Nanobody design against a DUF1127 domain-containing protein from Kaistia soli DSM 19436

Target sequence: MRQADYSDPFAGIKALPRLPKLTPISNARMGGAAGLVKFMARTMIEQRSLKGDCTETDLRMAGFTRAEIDTHGMEARQVAMRAVREAA

Starting nanobody, numbered sequentially rather than by an antibody scheme: EVQLVESGGGLVQAGGSLRLSCAASGFTISTYFLYWYRQAPGKEREWVAAITLGGTTSYADSVKGRFTISRDNSKNTVYLQMNSLKPEDTAVYYCNVERLLRTGSFETYWGQGTQVTVSS

The two are predicted to dock like this:
């Protein structure tokens, strides 16, 4: 969208790293394990904001596989919980 | 004032090693995802490595097995150990940090970059 001027070392080339036009889950997988943790945690926050909780079904509907949830879900939950608590 | 300051870049022969550091001030890195990116002349910026708050790491395929990201929360610093360097690793390397906010948005900061040049 509209780019802030000169606050970013990438101004004048591109404002942010250019990612392929992929679904959010494809973006998560492009970042490997850390990417999966990051976007899974964001999904948990989004679902909590929308309906008060986030279930395994919600993560599956967002496109995460059972294996990805089993491997990364606990860490993602801890990241999400930390983010929610920090303003309190 | 928030700052990220990279150091450790330079000229090195192919097969050599360098260790990059990125020191943070004005905030503590403990709640941030930490990243290294790089940009070679005439190319798009590319992701190199990431480490989560909990220590989970991931790497781009082009550097896997040769580069290691680490964090030291007590020194408020993120590192990139680069081994078996190749001329194609020549680039400006940037550290980047992101914190997930309670809104689902990310708070993001970038360093100024450090040049790495690998000669054959």
């Amino acid at each position: 969208m509209r780019q802030a001027d000169y606050s970013d070392p990438f101004a004048g080339i591109k404002a942010l790293p250019r990612l392929p036009k992929l679904t959010p889950i494809s973006n998560a997988r492009m970042g490997g394990a850390a990417g999966l943790v990051k976007f899974m945690a964001r999904t948990m926050i989004e679902q909590r904001s929308l309906k008060g909780d986030c279930t395994e079904t919600d993560l599956r509907m967002a496109g995460f596989t059972r294996a990805e949830i089993d491997t990364h879900g606990m860490e993602a939950r801890q990241v999400a919980m930390r983010a929610v608590r920090e303003a309190a | 004032e928030v700052q990220l300051v990279e150091s450790g870049g330079g000229l090195v022969q192919a097969g050599g090693s360098l260790r990059l550091s990125c020191a943070a001030s004005g905030f503590t890195i403990s709640t941030y995802f930490l990243y290294w990116y790089r940009q070679a002349p005439g190319k798009e910026r590319e992701w190199v490595a990431a480490i989560t708050l909990g220590g989970t790491t991931s790497y781009a395929d082009s550097v896997k097995g040769r580069f290691t990201i680490s964090r030291d929360n007590s020194k408020n610093t993120v590192y990139l150990q680069m081994n078996s360097l190749k001329p194609e690793d020549t680039a400006v390397y940037y550290c980047n940090v992101e914190r997930l906010l309670r809104t689902g948005s990310f708070e993001t900061y970038w360093g100024q970059g450090t040049q790495v040049t690998v000669s054959s």

All structures and outcomes here are computed predictions, and none has been tested experimentally.

Mutant 1. S58D replaces a CDR2 serine that hydrogen bonds to the backbone of target G31 and A34 and lies against G32 and A33. Predicted affinity decreases. The aspartate keeps the packing but trades the original hydrogen bonds for one to the A33 backbone. A small, neutral hydroxyl probably suits this exposed stretch of main chain better than a charge.

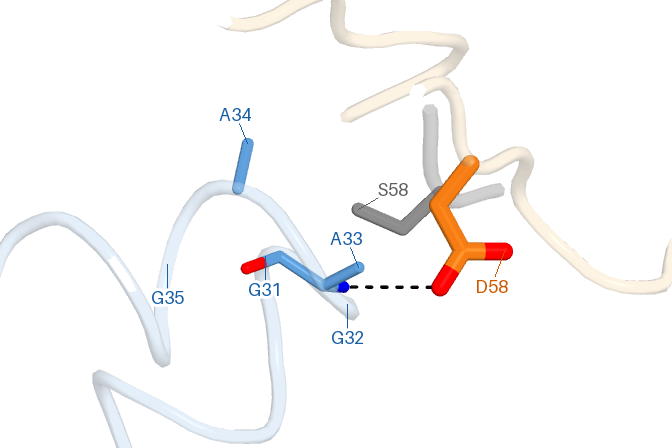
S58D near target residues G31 to G35, with the old side chain in gray, the new one in orange and the target's residues in blue. Only one of the repeated predictions is pictured each time, with dashes for its possible hydrogen bonds; some don't hold up in repeat predictions, and the text doesn't count them.

Mutant 2. T52R changes a CDR2 threonine that rests on target A34 and V37 and hydrogen bonds to E75. The predicted effect is strongly negative, and the nanobody can no longer be placed reliably. Arginine could in principle pair with E75, but it is probably too long for the space that threonine fills.

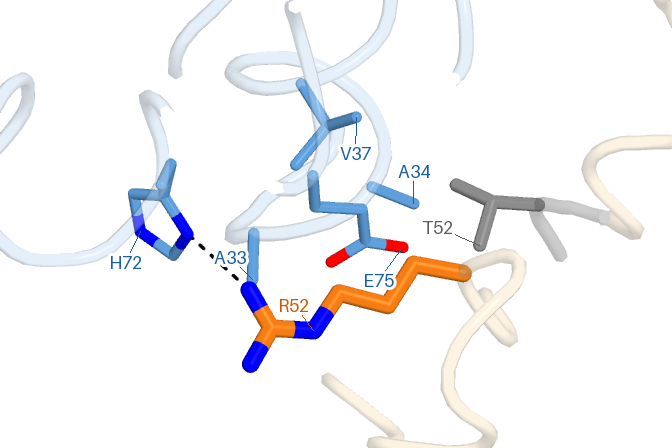
T52R with target A33, A34, V37, H72 and E75.

Mutant 3. L101G removes a CDR3 side chain that only grazes target I45 and A83. This is expected to reduce affinity. Glycine remains just as loosely in touch with the same residues, so the contacts do not explain the loss. Added flexibility in the loop is one possibility.

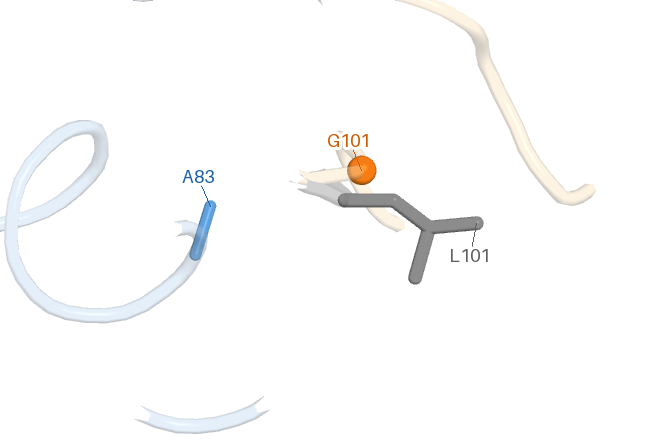
L101G beside target A83.

Mutant 4. E98W and L100V are made together in CDR3, where E98 forms a salt bridge with target K38 and L100 packs against target A41, R42, I45 and A83. The modelled interface deteriorates sharply, leaving no dependable binding geometry. Tryptophan cannot supply the charge pairing and valine has less reach than leucine. Either or both could be responsible.

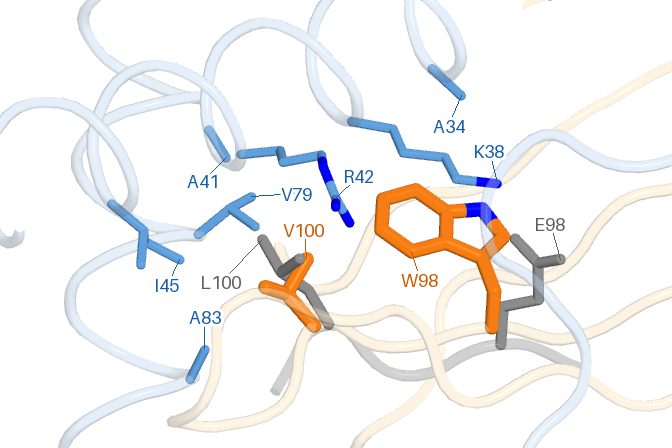
E98W and L100V with target A34, K38, A41, R42, I45, V79 and A83.

Mutant 5. T56M in CDR2 is combined with R102M in CDR3. In the parent sequence, T56 hydrogen bonds to target E75 and R102 lies on target V84 and A87. Predicted affinity decreases greatly. M102 keeps the arginine's partners, whereas M56 rests on A33 without the hydrogen bond. The nanobody shifts: its L100 gains contact with target V79, while its R45, T52 and W110 lose target F10, V37 and P9, respectively. The missing hydroxyl is a plausible cause, though the two replacements cannot be separated here.

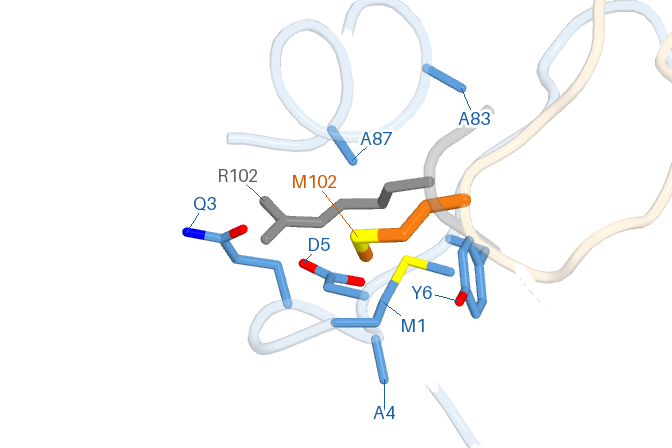
R102M with target M1, Q3, A4, D5, Y6, A83 and A87.

Mutant 6. L100G strips away the CDR3 side chain that sits among target A41, R42, I45 and A83. A large decrease in affinity is predicted, and no convincing pose remains. Since this replacement is made alone, it suggests that the leucine is a hydrophobic anchor against the target's helices.

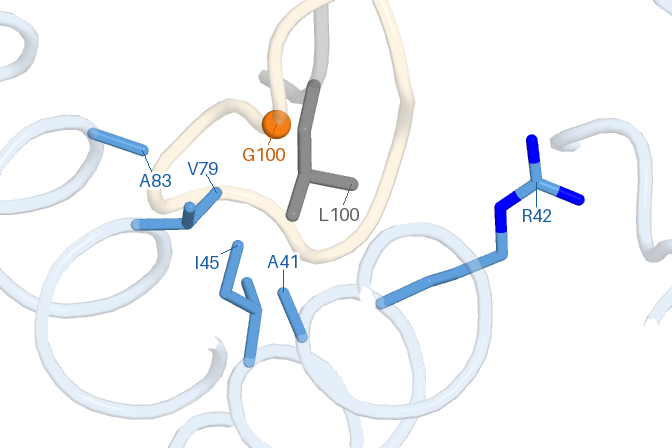
L100G with target A41, R42, I45, V79 and A83.

Mutant 7. G55D and G104V replace two glycines. G55 in CDR2 has no consistent target contact, and G104 in CDR3 just brushes target R42 and I45. The predicted effect is very negative. D55 still has no regular partner, while V104 packs on R42, I45 and E46, so lost contacts do not account for the result. Glycine allows backbone angles that strain other residues, and either loop may depend on that.

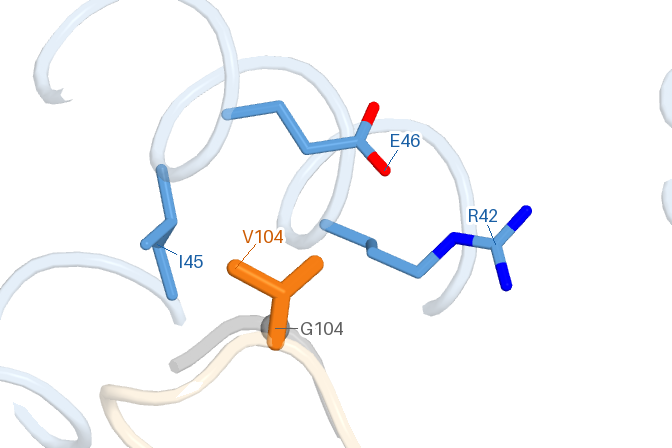
G104V with target R42, I45 and E46.

Mutant 8. L101F puts an aromatic ring in place of the CDR3 leucine that lightly touches target I45 and A83. This is expected to reduce affinity substantially. Phenylalanine makes the same marginal contacts, which leaves the drop unexplained. As both glycine and phenylalanine fare worse, leucine may help to shape the loop itself.

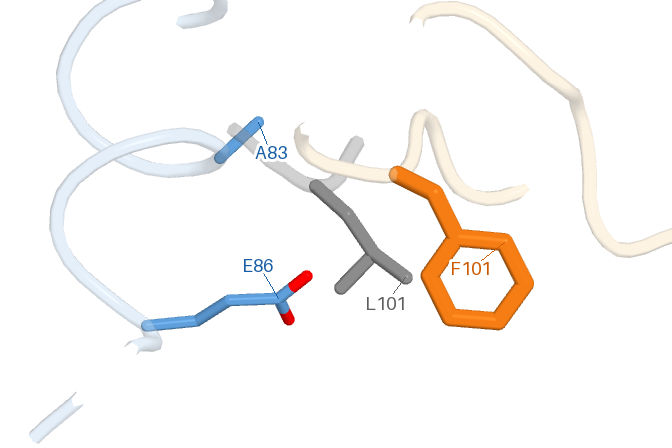
L101F beside target A83 and E86.

Mutant 9. T52H alters the CDR2 threonine that contacts target A34 and V37 and bonds to E75. Predicted affinity decreases steeply, and the complex has no well-defined arrangement. Histidine can form hydrogen bonds, but like arginine it is larger than threonine, which points to a tight size limit.

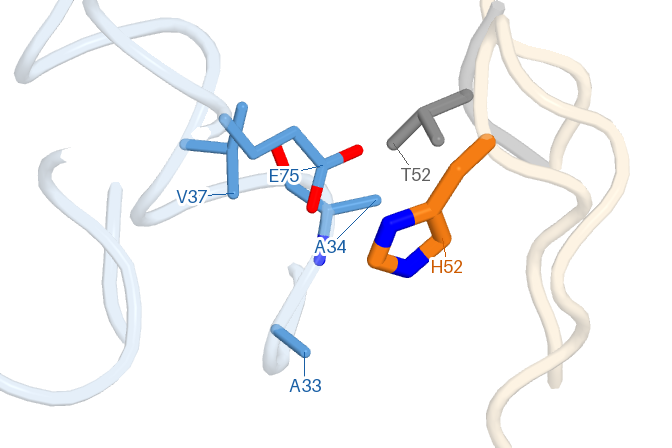
T52H with target A33, A34, V37 and E75.

Mutant 10. S58I exchanges the CDR2 serine bonded to the backbone of target G31 and A34 for a branched hydrophobic residue. The modelled interface deteriorates severely, with no trustworthy placement of the nanobody. Isoleucine adds bulk and has no side-chain group for hydrogen bonding, which may be why it fares even worse than aspartate.

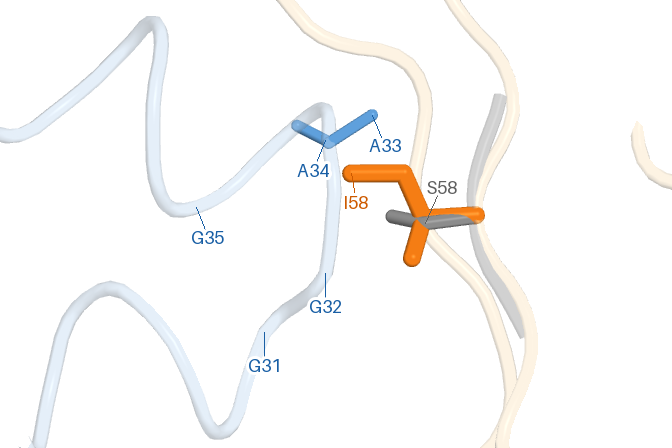
S58I, laid onto the parent's pose, with target residues G31 to G35.

Mutant 11. T56V keeps the shape of the CDR2 threonine but swaps its hydroxyl, which bonds to target E75, for a methyl group. The predicted effect is strongly negative. Valine makes only faint contact with A33 and E75, and the nanobody moves, so that its framework R45 leaves target F10 and its W110 leaves P9 and F10. With size almost unchanged, the lost hydrogen bond is the likely cause.

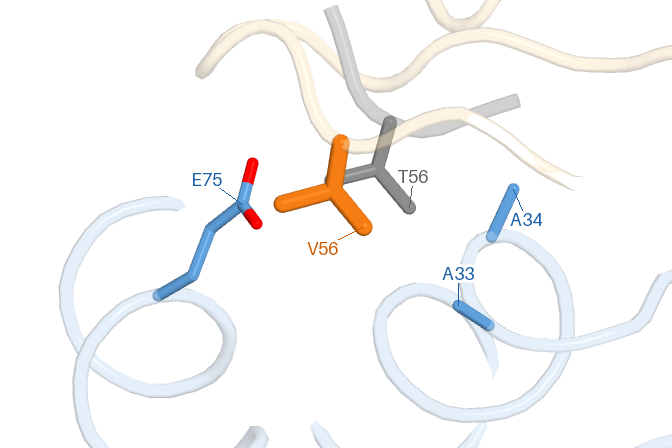
T56V with target A33, A34 and E75.

Mutant 12. L53I replaces a CDR2 leucine at the fringe of target V79 and R82 with its isomer. Predicted affinity decreases by a wide margin. Isoleucine grazes only R82, and nanobody T52 and W110 lose their packing on target V37 and F10, respectively. Branching next to the backbone may disturb CDR2 and the way it seats on the target.

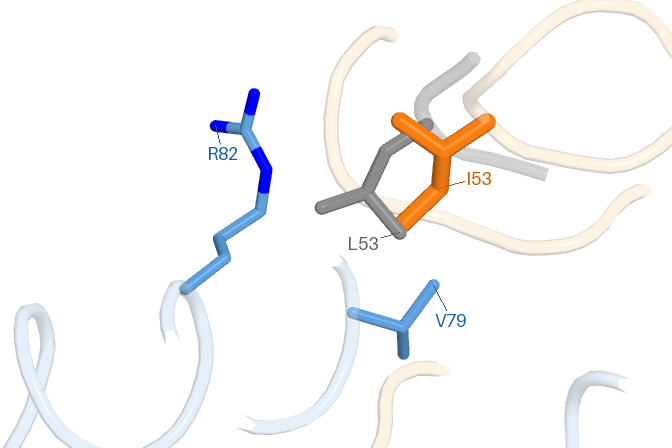
L53I with target V79 and R82.

Mutant 13. F106D replaces a CDR3 phenylalanine that lies against target K38 and R42. This is expected to enhance affinity, and the mutant becomes the parent sequence. Aspartate forms salt bridges with both residues. Nanobody L100 also gains packing on K38, although Y35 loses its hydrogen bond to that lysine. A carboxylate probably complements this positively charged helix face better than an aromatic ring does.

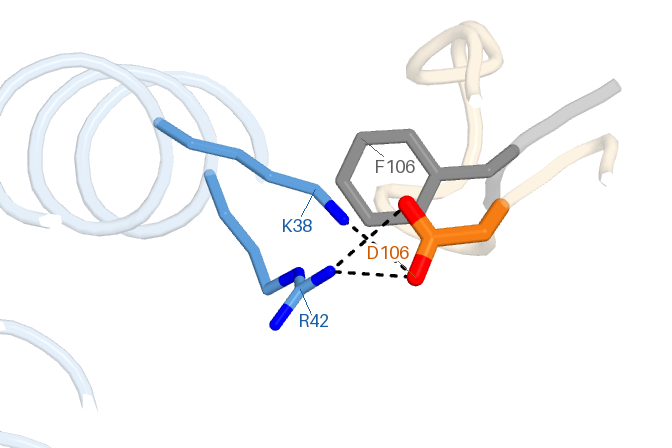
F106D with target K38 and R42.

Mutant 14. L101W, made in the parent sequence carrying D106, enlarges the CDR3 residue that skims target I45 and A83. The modelled interface deteriorates, and the replacement is dropped. Tryptophan reaches target A87 and nanobody E98 gains packing on K38, but D106 loses its salt bridge to that lysine. The new contact may come at the cost of rearranging the loop, consistent with a structural role for leucine.

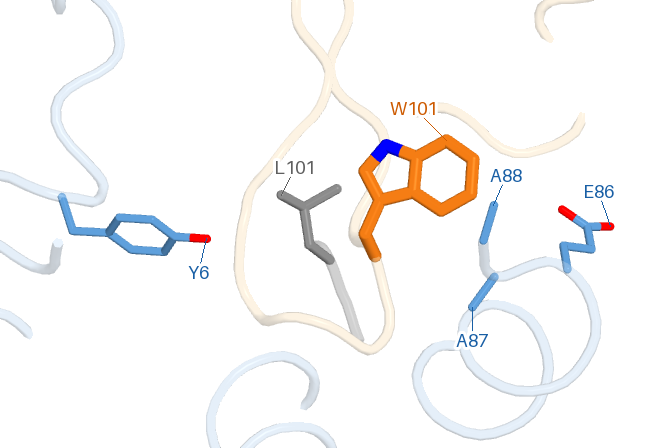
L101W with target Y6, E86, A87 and A88.

Mutant 15. L53P changes the CDR2 leucine, which in the current parent sequence packs on target V79. Predicted affinity increases, so P53 is carried forward with D106. Proline touches V79 only lightly, and extra contact therefore does not explain the gain. Its ring restricts the backbone and may hold CDR2 in a suitable shape.

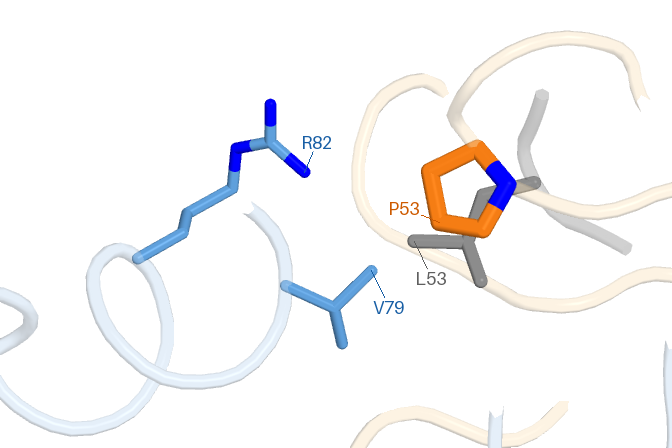
L53P with target V79 and R82.

Mutant 16. P53V replaces that CDR2 proline, which is in slight contact with target V79. The predicted effect is negative, and proline stays. Valine grazes R82 instead, just as isoleucine does. Both branch next to the backbone and lack proline's constraint, supporting the idea that loop geometry matters more here than hydrophobic surface.

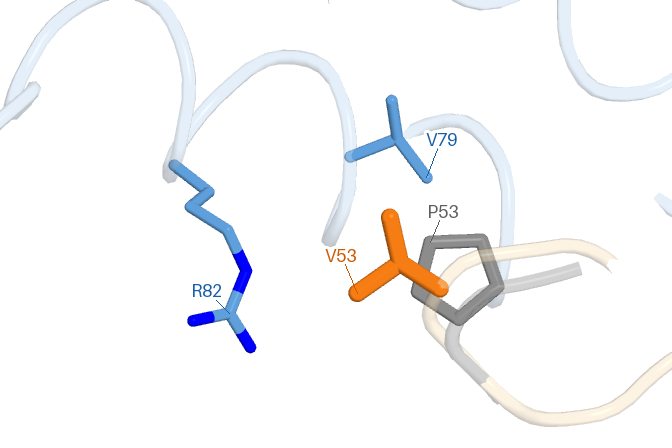
P53V with target V79 and R82.

Mutant 17. T56K in CDR2 is paired with E98Q in CDR3. T56 rests on target A33 and hydrogen bonds to E75, and E98 forms a salt bridge with target K38. The pair is expected to reduce affinity greatly, and the pose becomes uncertain. Lysine's opposite charge to E75 does not rescue the design. Losing the short hydroxyl side chain and neutralizing E98 could both contribute, and their shares are unknown.

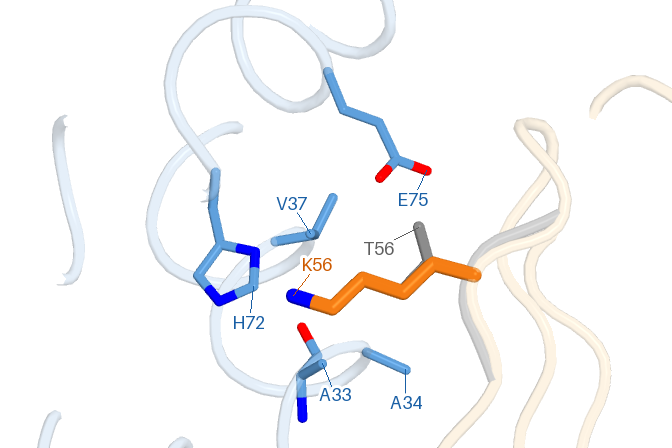
T56K, laid onto the parent's pose, with target A33, A34, V37, H72 and E75.

Mutant 18. R102Y and T103S change neighboring CDR3 residues. In this parent sequence, R102 only brushes target I45, A83, V84, E86 and A88, and T103 grazes I45. The modelled interface improves, and both replacements are kept. Y102 packs on S49, V84 and A87, while S103 has no lasting contact. Nanobody P53 settles onto target V79, the G54 backbone bonds to E75, and R99 approaches the like-charged R82. In exchange, T52 loses packing on E75, S58 loses packing on A33, and the G104 backbone loses a hydrogen bond to R42. The tyrosine ring plausibly covers this largely nonpolar patch better than arginine, but neither replacement is tested alone.

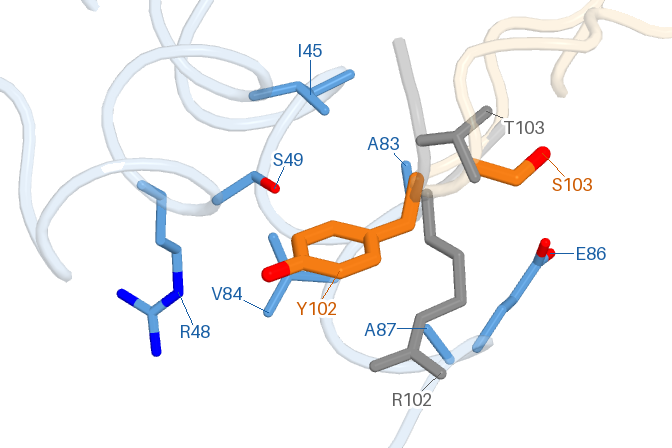
R102Y and T103S with target I45, R48, S49, A83, V84, E86 and A87.

The best design overall is mutant 18, which carries L53P, R102Y, T103S and F106D. Its interface is modelled with confidence, and its predicted affinity is much higher than that of the starting nanobody.

Final sequence: EVQLVESGGGLVQAGGSLRLSCAASGFTISTYFLYWYRQAPGKEREWVAAITPGGTTSYADSVKGRFTISRDNSKNTVYLQMNSLKPEDTAVYYCNVERLLYSGSDETYWGQGTQVTVSS

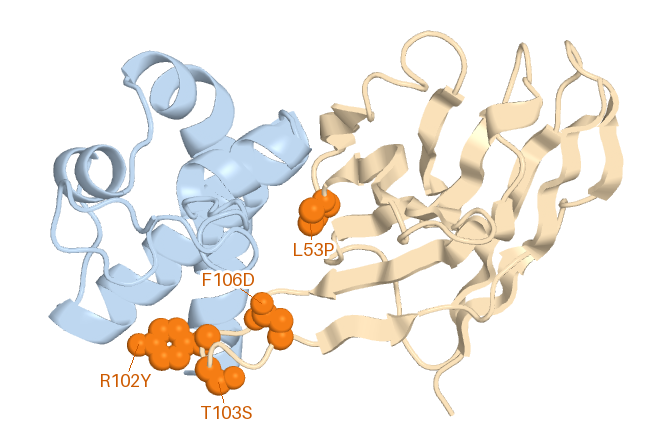
The whole final complex, with the target in pale blue, the nanobody in pale orange and the side chains that differ from the start as orange spheres.

For this mostly helical site, the predictions favor small hydroxyl side chains in CDR2. Nanobody T52 and T56 hydrogen bond to target E75, and S58 bonds to the backbone of target G31 and A34. Proline is the preferred residue tried at position 53, next to target V79. Around these, nanobody F33 covers target V37, K38 and V79, T31 meets R82, and W47 meets G31, though none of the three is varied.

In CDR3, the predictions favor a hydrophobic anchor flanked by acids. L100 packs among target K38, A41, R42, I45 and V79, while E98 pairs with target K38 and D106 with R42 in the final model. The evidence for D106 is direct, whereas E98 is only ever replaced alongside another residue. Nanobody R99 pairs with target E86, and Y102, introduced together with S103, covers target S49, V84 and A87.

The changes to avoid, according to the predictions, are larger residues at nanobody position 52, loss of the hydroxyl at 56 or 58, isoleucine or valine at 53, and removal of the L100 side chain. L101 is best left alone despite its slight contact, and G55 and G104 should not be replaced together by aspartate and valine.